Replacing side chains in a minibinder against phosphoglycolate phosphatase

The target is phosphoglycolate phosphatase from a Spirochaetota bacterium: MGIDGVIFDLDGTLLDTIADLAYSVNNVLLRYGYRTHPVEAYKQFIGDGMAMLIQRAVGETCSDKEITKLVSELKDEYAKNWNRETKPYSGVHDLLKELSHKKIKISVFSNKSHEFTVEMVKYYFPDIAFSTILGLQDSIPRKPDPHGALLIAHTMQLEPSQIAMIGDSATDVEMAHACGMYSIGVSWGYRPVALLLQHHPHAIANTPGDIIRIITSVI

The starting design is a minibinder of 68 residues: MSEELRQKVKALAAQLAREAVEEGFTAKDLGDALPSFMRYARDTFGDDPETLLLFGTELIKNYFKFAN

The site lies near the target's C-terminus. Pro192 leads into a short helix bearing Val193, Ala194, Leu195, Leu197 and Gln198. A loop containing His200, Pro201 and His202 follows, then a strand with Ala203 and Ile204, and another loop with Asn206.

The binder meets this surface with Leu16, Glu19 and Glu23 from its first helix, Phe25 from the connecting loop, and Ser36, Phe37, Arg39 and Tyr40 from its second helix. All structures and binding effects described here are inferred by computation, not measured. Each variant is made from the best design so far, called the incumbent, and compared with it.

Variant 1. The replacement is Glu23 to Ala in the binder's first helix, where the glutamate rests against the target's Pro192 and Leu195. With alanine in place, the binder is predicted to underperform the incumbent, so Glu23 stays. No reliable placement on the target emerges. Although glutamate is charged at its tip, its methylene groups can cover nonpolar surface, and alanine is probably too short to do the same.

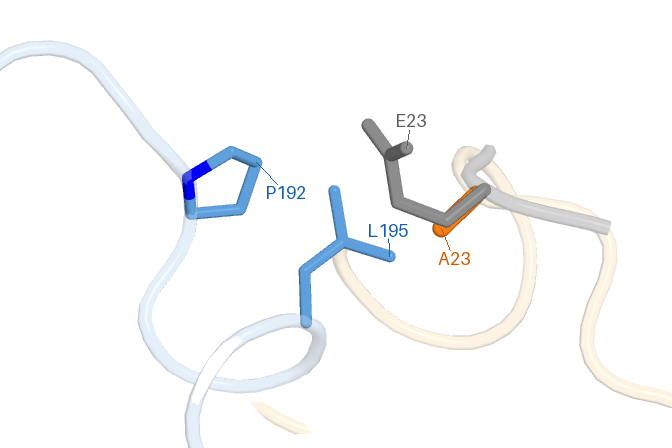
Glu23 to Ala beside target Pro192 and Leu195, with the old side chain in gray, the new one in orange and target residues in blue. These views use one predicted model apiece and draw its polar contacts as dashes; the text goes by what most predictions agree on, which may be fewer bonds.

Variant 2. The change is Tyr40 to Phe in the second helix. The tyrosine lies against target Val193, Leu197, Ile204 and Asn206, and hydrogen bonds to Asn206. When this replacement is modeled, the complex is destabilized, and Tyr40 is kept. The variant's position is too uncertain for its contacts to be read. Phenylalanine lacks only the hydroxyl, which suggests that the bond to Asn206 matters.

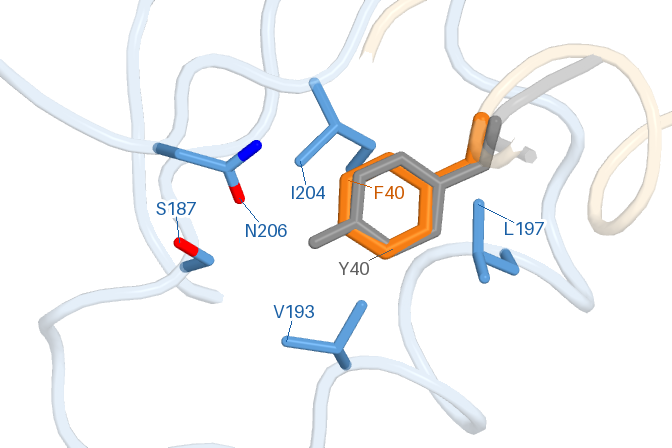
Tyr40 to Phe among target Val193, Leu197, Ile204 and Asn206.

Variant 3. Ala20 to Leu enlarges a first-helix residue that only grazes target Ala194. In silico, this should lower affinity for the target, and the incumbent stands. The model finds no dependable arrangement for the complex. A light contact need not mean spare room, and leucine may crowd the target helix or its own neighbors in the binder.

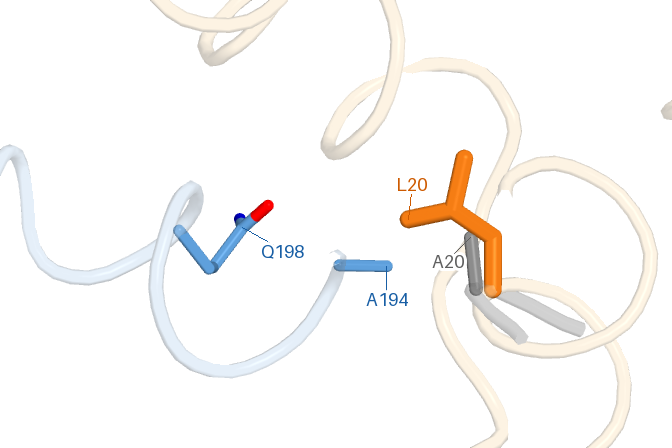
Ala20 to Leu near target Ala194 and Gln198.

Variant 4. Thr44 to Asn alters a second-helix residue in marginal contact with target Asn206. Following this replacement, the complex is predicted to be more stable, and the variant becomes the incumbent. Asn44 now hydrogen bonds to Asn206. Its amide sits farther from the backbone than threonine's hydroxyl and can both donate and accept, which likely lets it engage a partner that was just out of reach.

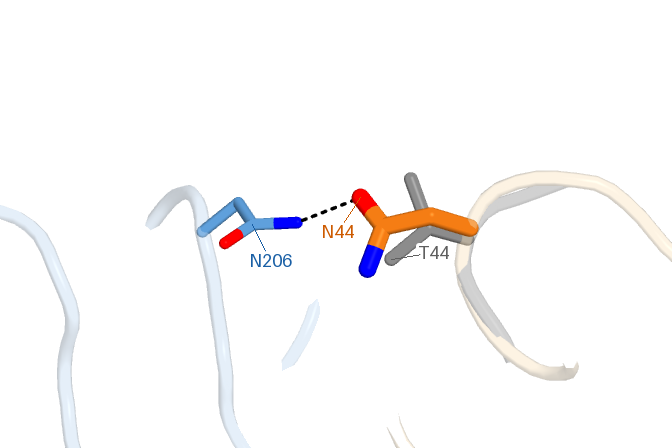
Thr44 to Asn beside target Asn206.

Variant 5. This variant combines Glu23 to Lys in the first helix with Asp32 to Gly and Ser36 to Asp in the second. Glu23 covers target Pro192 and Leu195, and Asp32 brushes target His200. Ser36 touches target Leu197 and His200 and hydrogen bonds to the Leu197 backbone. With these replacements in place, the binder is expected to underperform the incumbent, and none is kept. Its bound position is unresolved. Aspartate normally cannot donate a hydrogen bond as serine does, glycine can loosen a helix, and lysine reverses a charge, but their effects cannot be separated here.

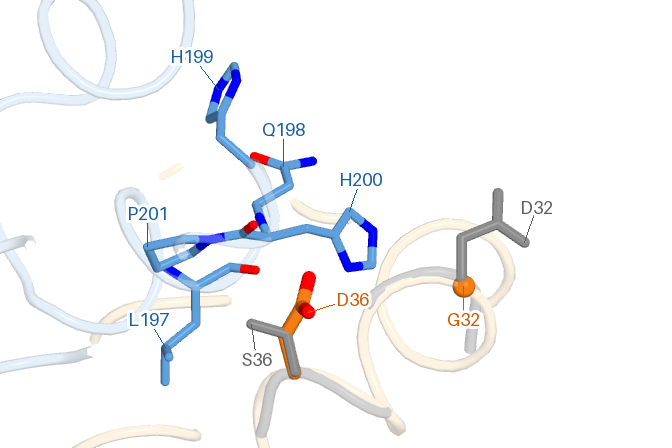
Ser36 to Asp and Asp32 to Gly, overlaid on the incumbent's pose, with target residues Leu197 through Pro201.

Variant 6. The replacements are Ala14 to Lys in the first helix, and Asp29 to Glu and Ala33 to Ser in the second. Ala14 has no consistent contact with the target, Asp29 skims target Gln198, and Ala33 lightly meets target Leu197, Gln198 and His200. When the set is modeled, the complex is greatly stabilized, and all three pass into the new incumbent. Lys14 makes no lasting contact, Glu29 still skims Gln198, and Ser33 just reaches Gln198 and His200. These contacts do not explain the gain. Glutamate favors helices more than aspartate does, so an effect on the binder's own fold is possible, but no single replacement can be credited.

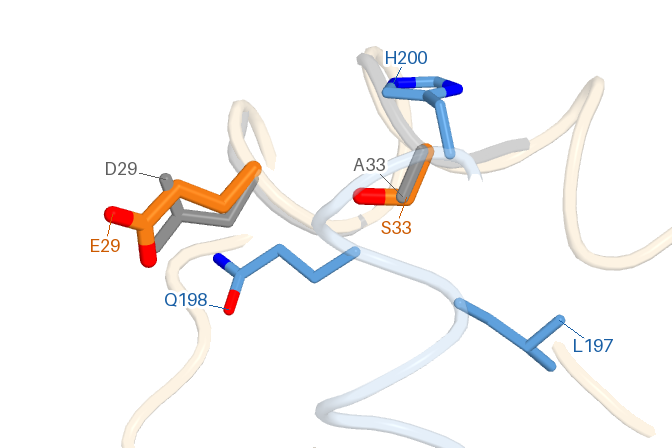
Ala33 to Ser and Asp29 to Glu near target Leu197, Gln198 and His200.

Variant 7. Ser36 to Gln lengthens the second-helix residue that sits against target Leu197 and His200 and bonds to the Leu197 backbone. In silico, this should sharply lower affinity, so serine remains. Glutamine still touches both residues and forms a hydrogen bond to His200, but the backbone bond is gone. Hydrogen bonds are not interchangeable: a short side chain tied to the target's main chain probably holds the helix more firmly than a long, flexible one bonded elsewhere.

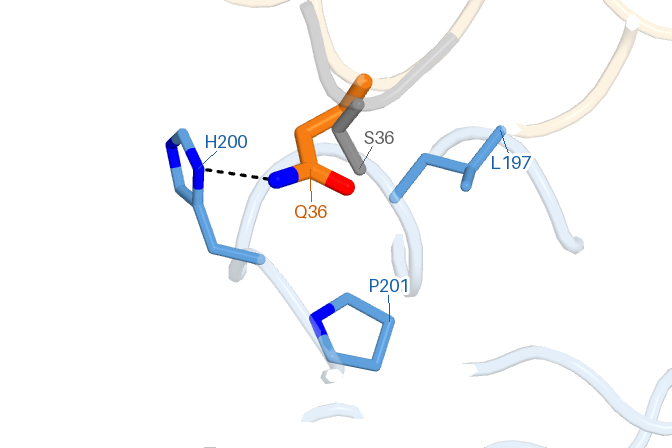
Ser36 to Gln with target Leu197, His200 and Pro201.

Variant 8. Ser36 to Tyr puts an aromatic ring in place of the same serine, next to target Leu197 and His200. Following this replacement, the computed complex is much less stable, and the incumbent is unchanged. Tyrosine leans on His200 but loses both the packing and the backbone bond with Leu197. It retains a hydroxyl, though presumably too far out to take over serine's role.

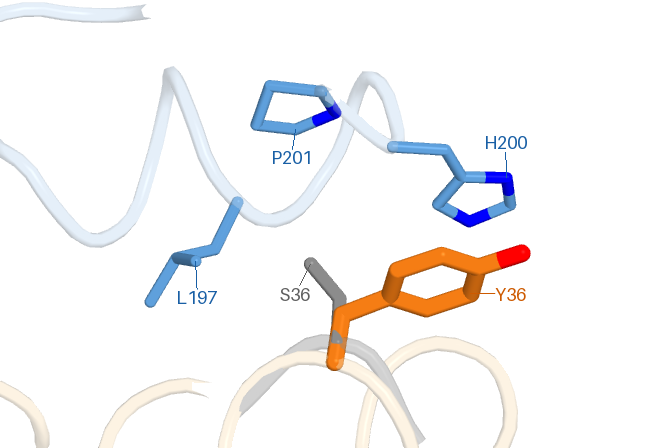
Ser36 to Tyr with target Leu197, His200 and Pro201.

Variant 9. Phe25 to Leu in the loop comes with Glu29 to Thr and Ser33 to Lys in the second helix. In the incumbent, Phe25 covers target Ala194, Leu195 and Gln198, while Glu29 grazes Gln198 and Ser33 grazes Gln198 and His200. With these replacements in place, the binder is predicted to fall far short of the incumbent, and the set is dropped. The binder docks differently, and none of the new residues keeps in contact with the target. Loss of the ring, a β-branched threonine in a helix and a long lysine near the interface could each contribute.

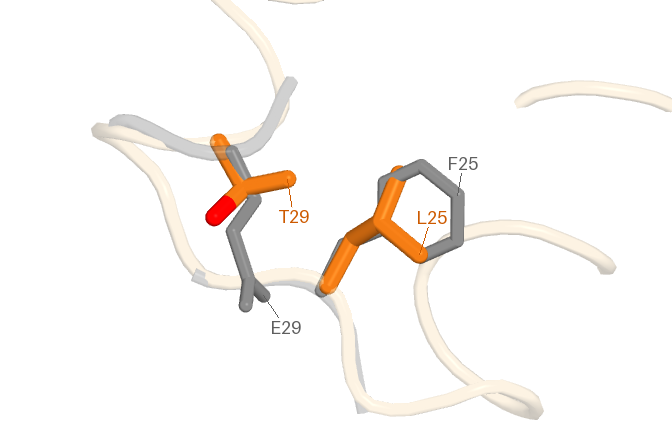
Phe25 to Leu and Glu29 to Thr, with the incumbent superimposed on the variant's pose and no target residue drawn.

Variant 10. Here the replacements are Phe25 to His, Glu29 to Leu and Phe37 to Ile. Phe25 and Glu29 meet the target as just described, and Phe37, in the second helix, presses against target Ala194 and Leu197. When these changes are modeled, the complex is strongly destabilized, and none is carried forward. No trustworthy bound structure results. Both phenylalanines converge on Ala194, so replacing them together may break up a shared hydrophobic surface, although Leu29 could also play a part.

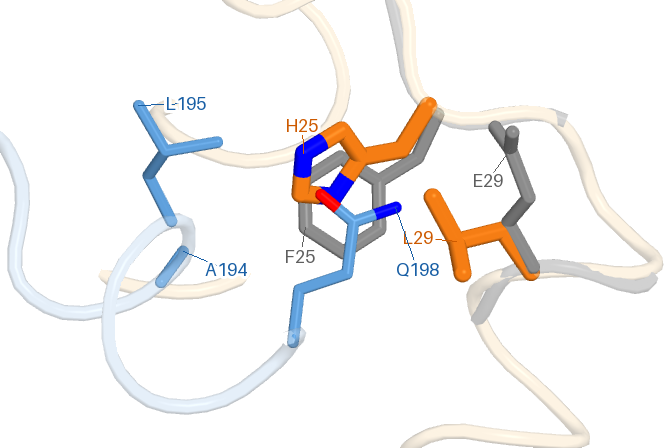
Phe25 to His and Glu29 to Leu, overlaid on the incumbent's pose, with target Ala194, Leu195 and Gln198.

Variant 11. Leu16 to Phe changes a first-helix residue nestled against target Val193, Ala194 and Leu197. In silico, this should greatly reduce affinity, and leucine stays. The binder no longer takes up a well-defined position. Both side chains are hydrophobic, so the likely difficulty is shape: a broad, rigid ring may not fit where leucine's branched tip does.

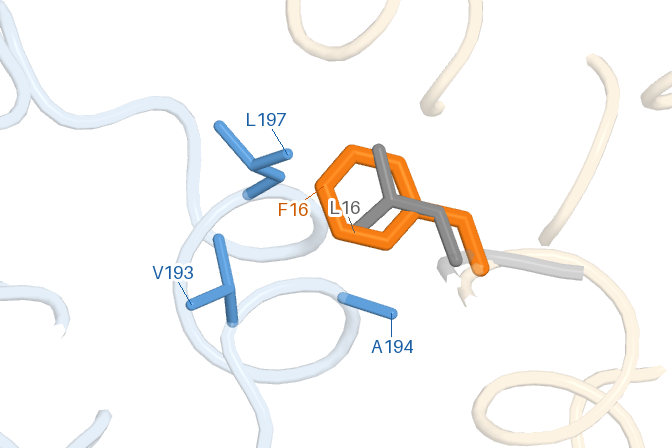
Leu16 to Phe beside target Val193, Ala194 and Leu197.

Variant 12. Phe25 to His is now made alone, at the loop position covering target Ala194, Leu195 and Gln198. Following this replacement, the complex is predicted to be far less stable, so Phe25 is retained. The model cannot place the variant with any certainty. Histidine is smaller and more polar than phenylalanine, and probably covers this largely nonpolar patch poorly. This change is enough for a large predicted loss, though that does not clear the other replacements in variant 10.

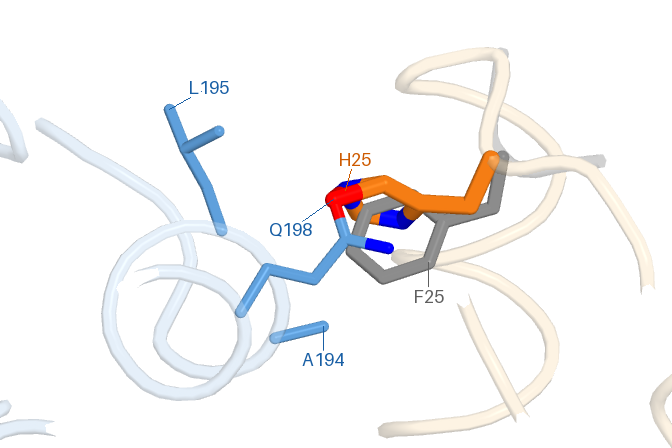
Phe25 to His beside target Ala194, Leu195 and Gln198.

Variant 13. The replacement is Arg39 to Met in the second helix. The arginine hydrogen bonds to the target backbone, at His202 in the starting design and at Pro201 in the incumbent. With methionine in place, the binder is predicted to outbind the incumbent and takes over that role. Met39 gives up the bond and lies against target His202 and Ala203. Nearby, binder Ser36 trades its packing against His200 for a hydrogen bond to it. An exposed arginine's bond competes with water and may be worth less than a flexible, nonpolar chain fitted to the start of the strand. The adjustment at Ser36 may also help.

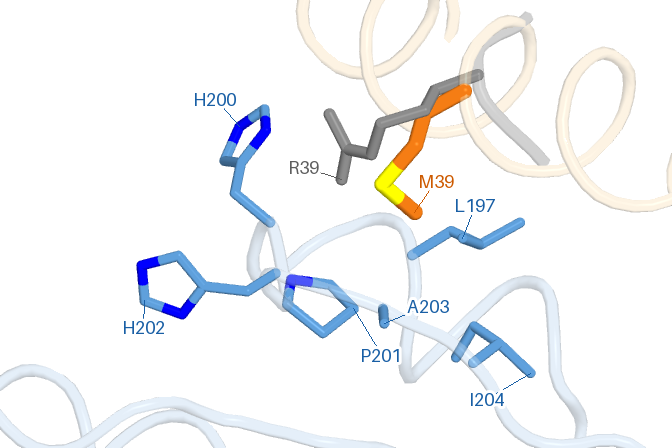
Arg39 to Met with target Leu197 and His200 through Ile204.

Variant 14. Phe25 to Tyr, Phe37 to Ile and Tyr40 to Thr alter the aromatic residues of the interface together. Phe25 now touches target Ala194 and Gln198, and Phe37 touches Ala194 and Leu197. Tyr40 spans target Val193, Leu197, Ile204 and Asn206, bonding to the last. When the combination is modeled, the complex is severely destabilized, and the incumbent stands. The binder adopts another pose in which none of these positions steadily engages the target. Isoleucine and threonine probably cannot fill the space of the rings around Leu197, but the share of each replacement is unknown.

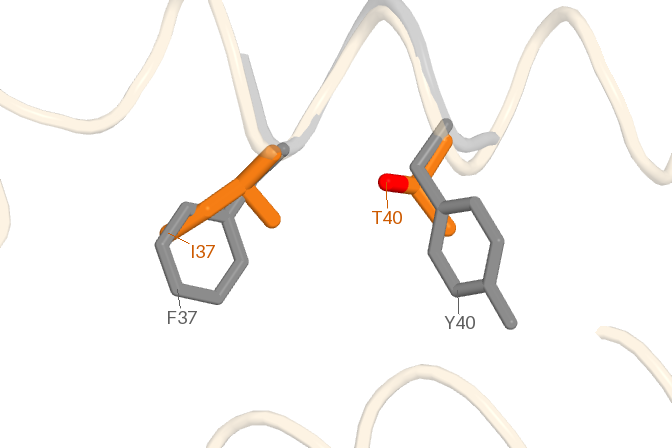
Tyr40 to Thr and Phe37 to Ile, with the incumbent superimposed on the variant's pose and no target residue drawn.

Variant 15. Glu19 to Trp replaces a first-helix residue that rests on target Pro192 and hydrogen bonds to the backbone of Val193 and Ala194. In silico, this should lower affinity by a wide margin, and Glu19 is kept. No convincing docking emerges. The first turn of a helix has unpaired backbone NH groups and a partial positive charge, which suit a carboxylate. Glu19 appears to cap the target helix in this way, which the bulky tryptophan cannot do.

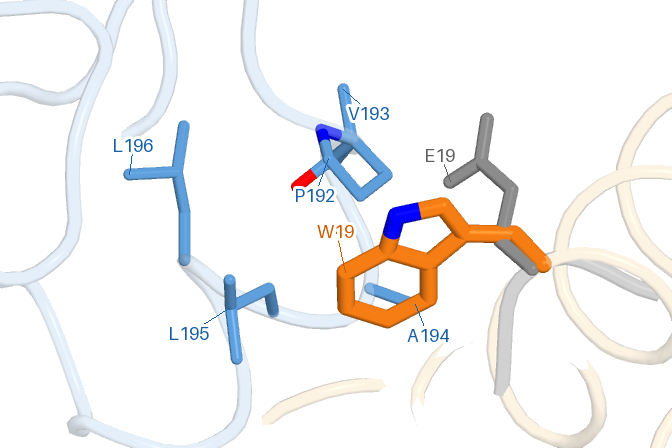
Glu19 to Trp, overlaid on the incumbent's pose, with target residues Pro192 through Leu196.

Variant 16. Tyr40 to Phe returns, this time in a binder carrying the replacements from variants 4, 6 and 13. The tyrosine still contacts target Val193, Leu197, Ile204 and Asn206, and bonds to Asn206. Following the replacement, the modeled complex is much less stable, and tyrosine stays. Here the contacts can be read: phenylalanine packs against the same residues but loses the hydrogen bond. This supports the inference from variant 2 that the hydroxyl matters, even with binder Asn44 available as a partner for Asn206.

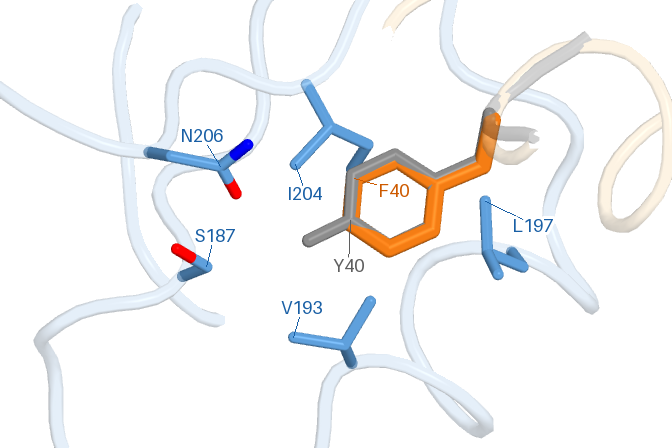
Tyr40 to Phe with target Ser187, Val193, Leu197, Ile204 and Asn206.

Variant 17. Leu16 to Arg and Glu23 to Arg in the first helix accompany Phe37 to Met in the second. Leu16 meets target Val193, Ala194 and Leu197, Glu23 meets Pro192 and Leu195, and Phe37 meets Ala194 and Leu197. With these replacements in place, the binder is expected to bind far more weakly than the incumbent, and they are discarded. Its position on the target is left undetermined. Burying a charge at position 16, bringing positive charge to the start of the target helix and losing the ring at 37 are all plausible causes, none tested alone.

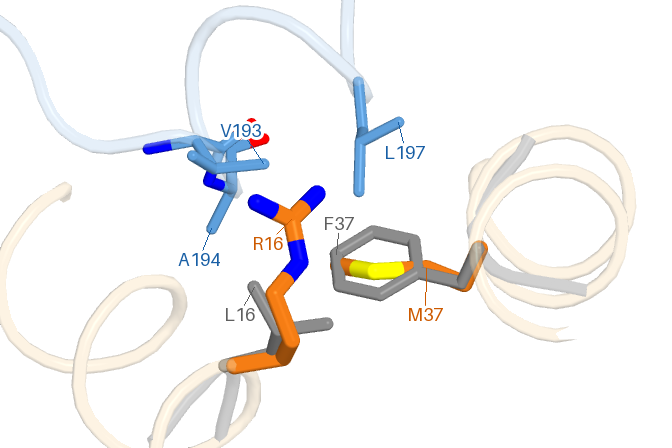
Leu16 to Arg and Phe37 to Met, overlaid on the incumbent's pose, with target Val193, Ala194 and Leu197.

The best design overall is variant 13, which carries Ala14 to Lys, Asp29 to Glu, Ala33 to Ser, Arg39 to Met and Thr44 to Asn. It is predicted to bind far better than the starting design, and its interface is modeled with confidence.

Its sequence is: MSEELRQKVKALAKQLAREAVEEGFTAKELGDSLPSFMMYARDNFGDDPETLLLFGTELIKNYFKFAN

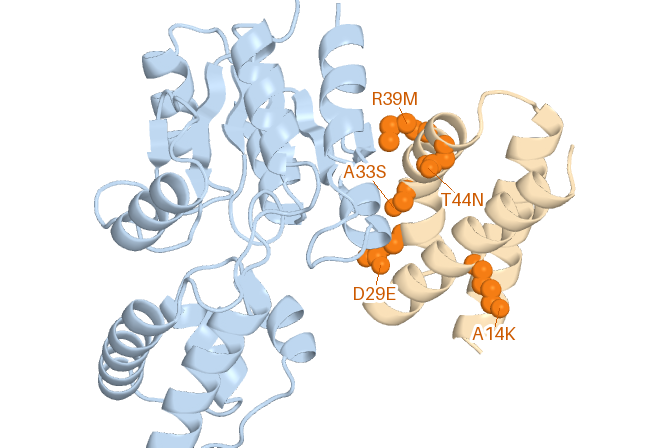
The whole final complex, with the target in pale blue, the binder in pale orange and the side chains that differ from the start as orange spheres.

Against this target, the predictions favor a close hydrophobic fit around Val193, Ala194 and Leu197, supplied by binder Leu16, Phe25, Phe37 and Tyr40. The case for Phe37 rests on its contacts and on combined replacements only. They also favor precisely placed polar groups: a carboxylate at binder position 19 for the start of the target helix, a small hydroxyl at 36 for the Leu197 backbone, and the Tyr40 hydroxyl and Asn44 amide for target Asn206.

At the rim, the predictions prefer glutamate at binder position 23, over target Pro192 and Leu195, and methionine at 39, against target His202 and Ala203. Binder Lys14, Glu29 and Ser33 are favored as a set, for reasons the contacts do not reveal. The changes to avoid are added bulk at binder positions 16, 19, 20 and 36, a shortened side chain at 23, a polar ring such as histidine at 25, and removal of the hydroxyl at 40.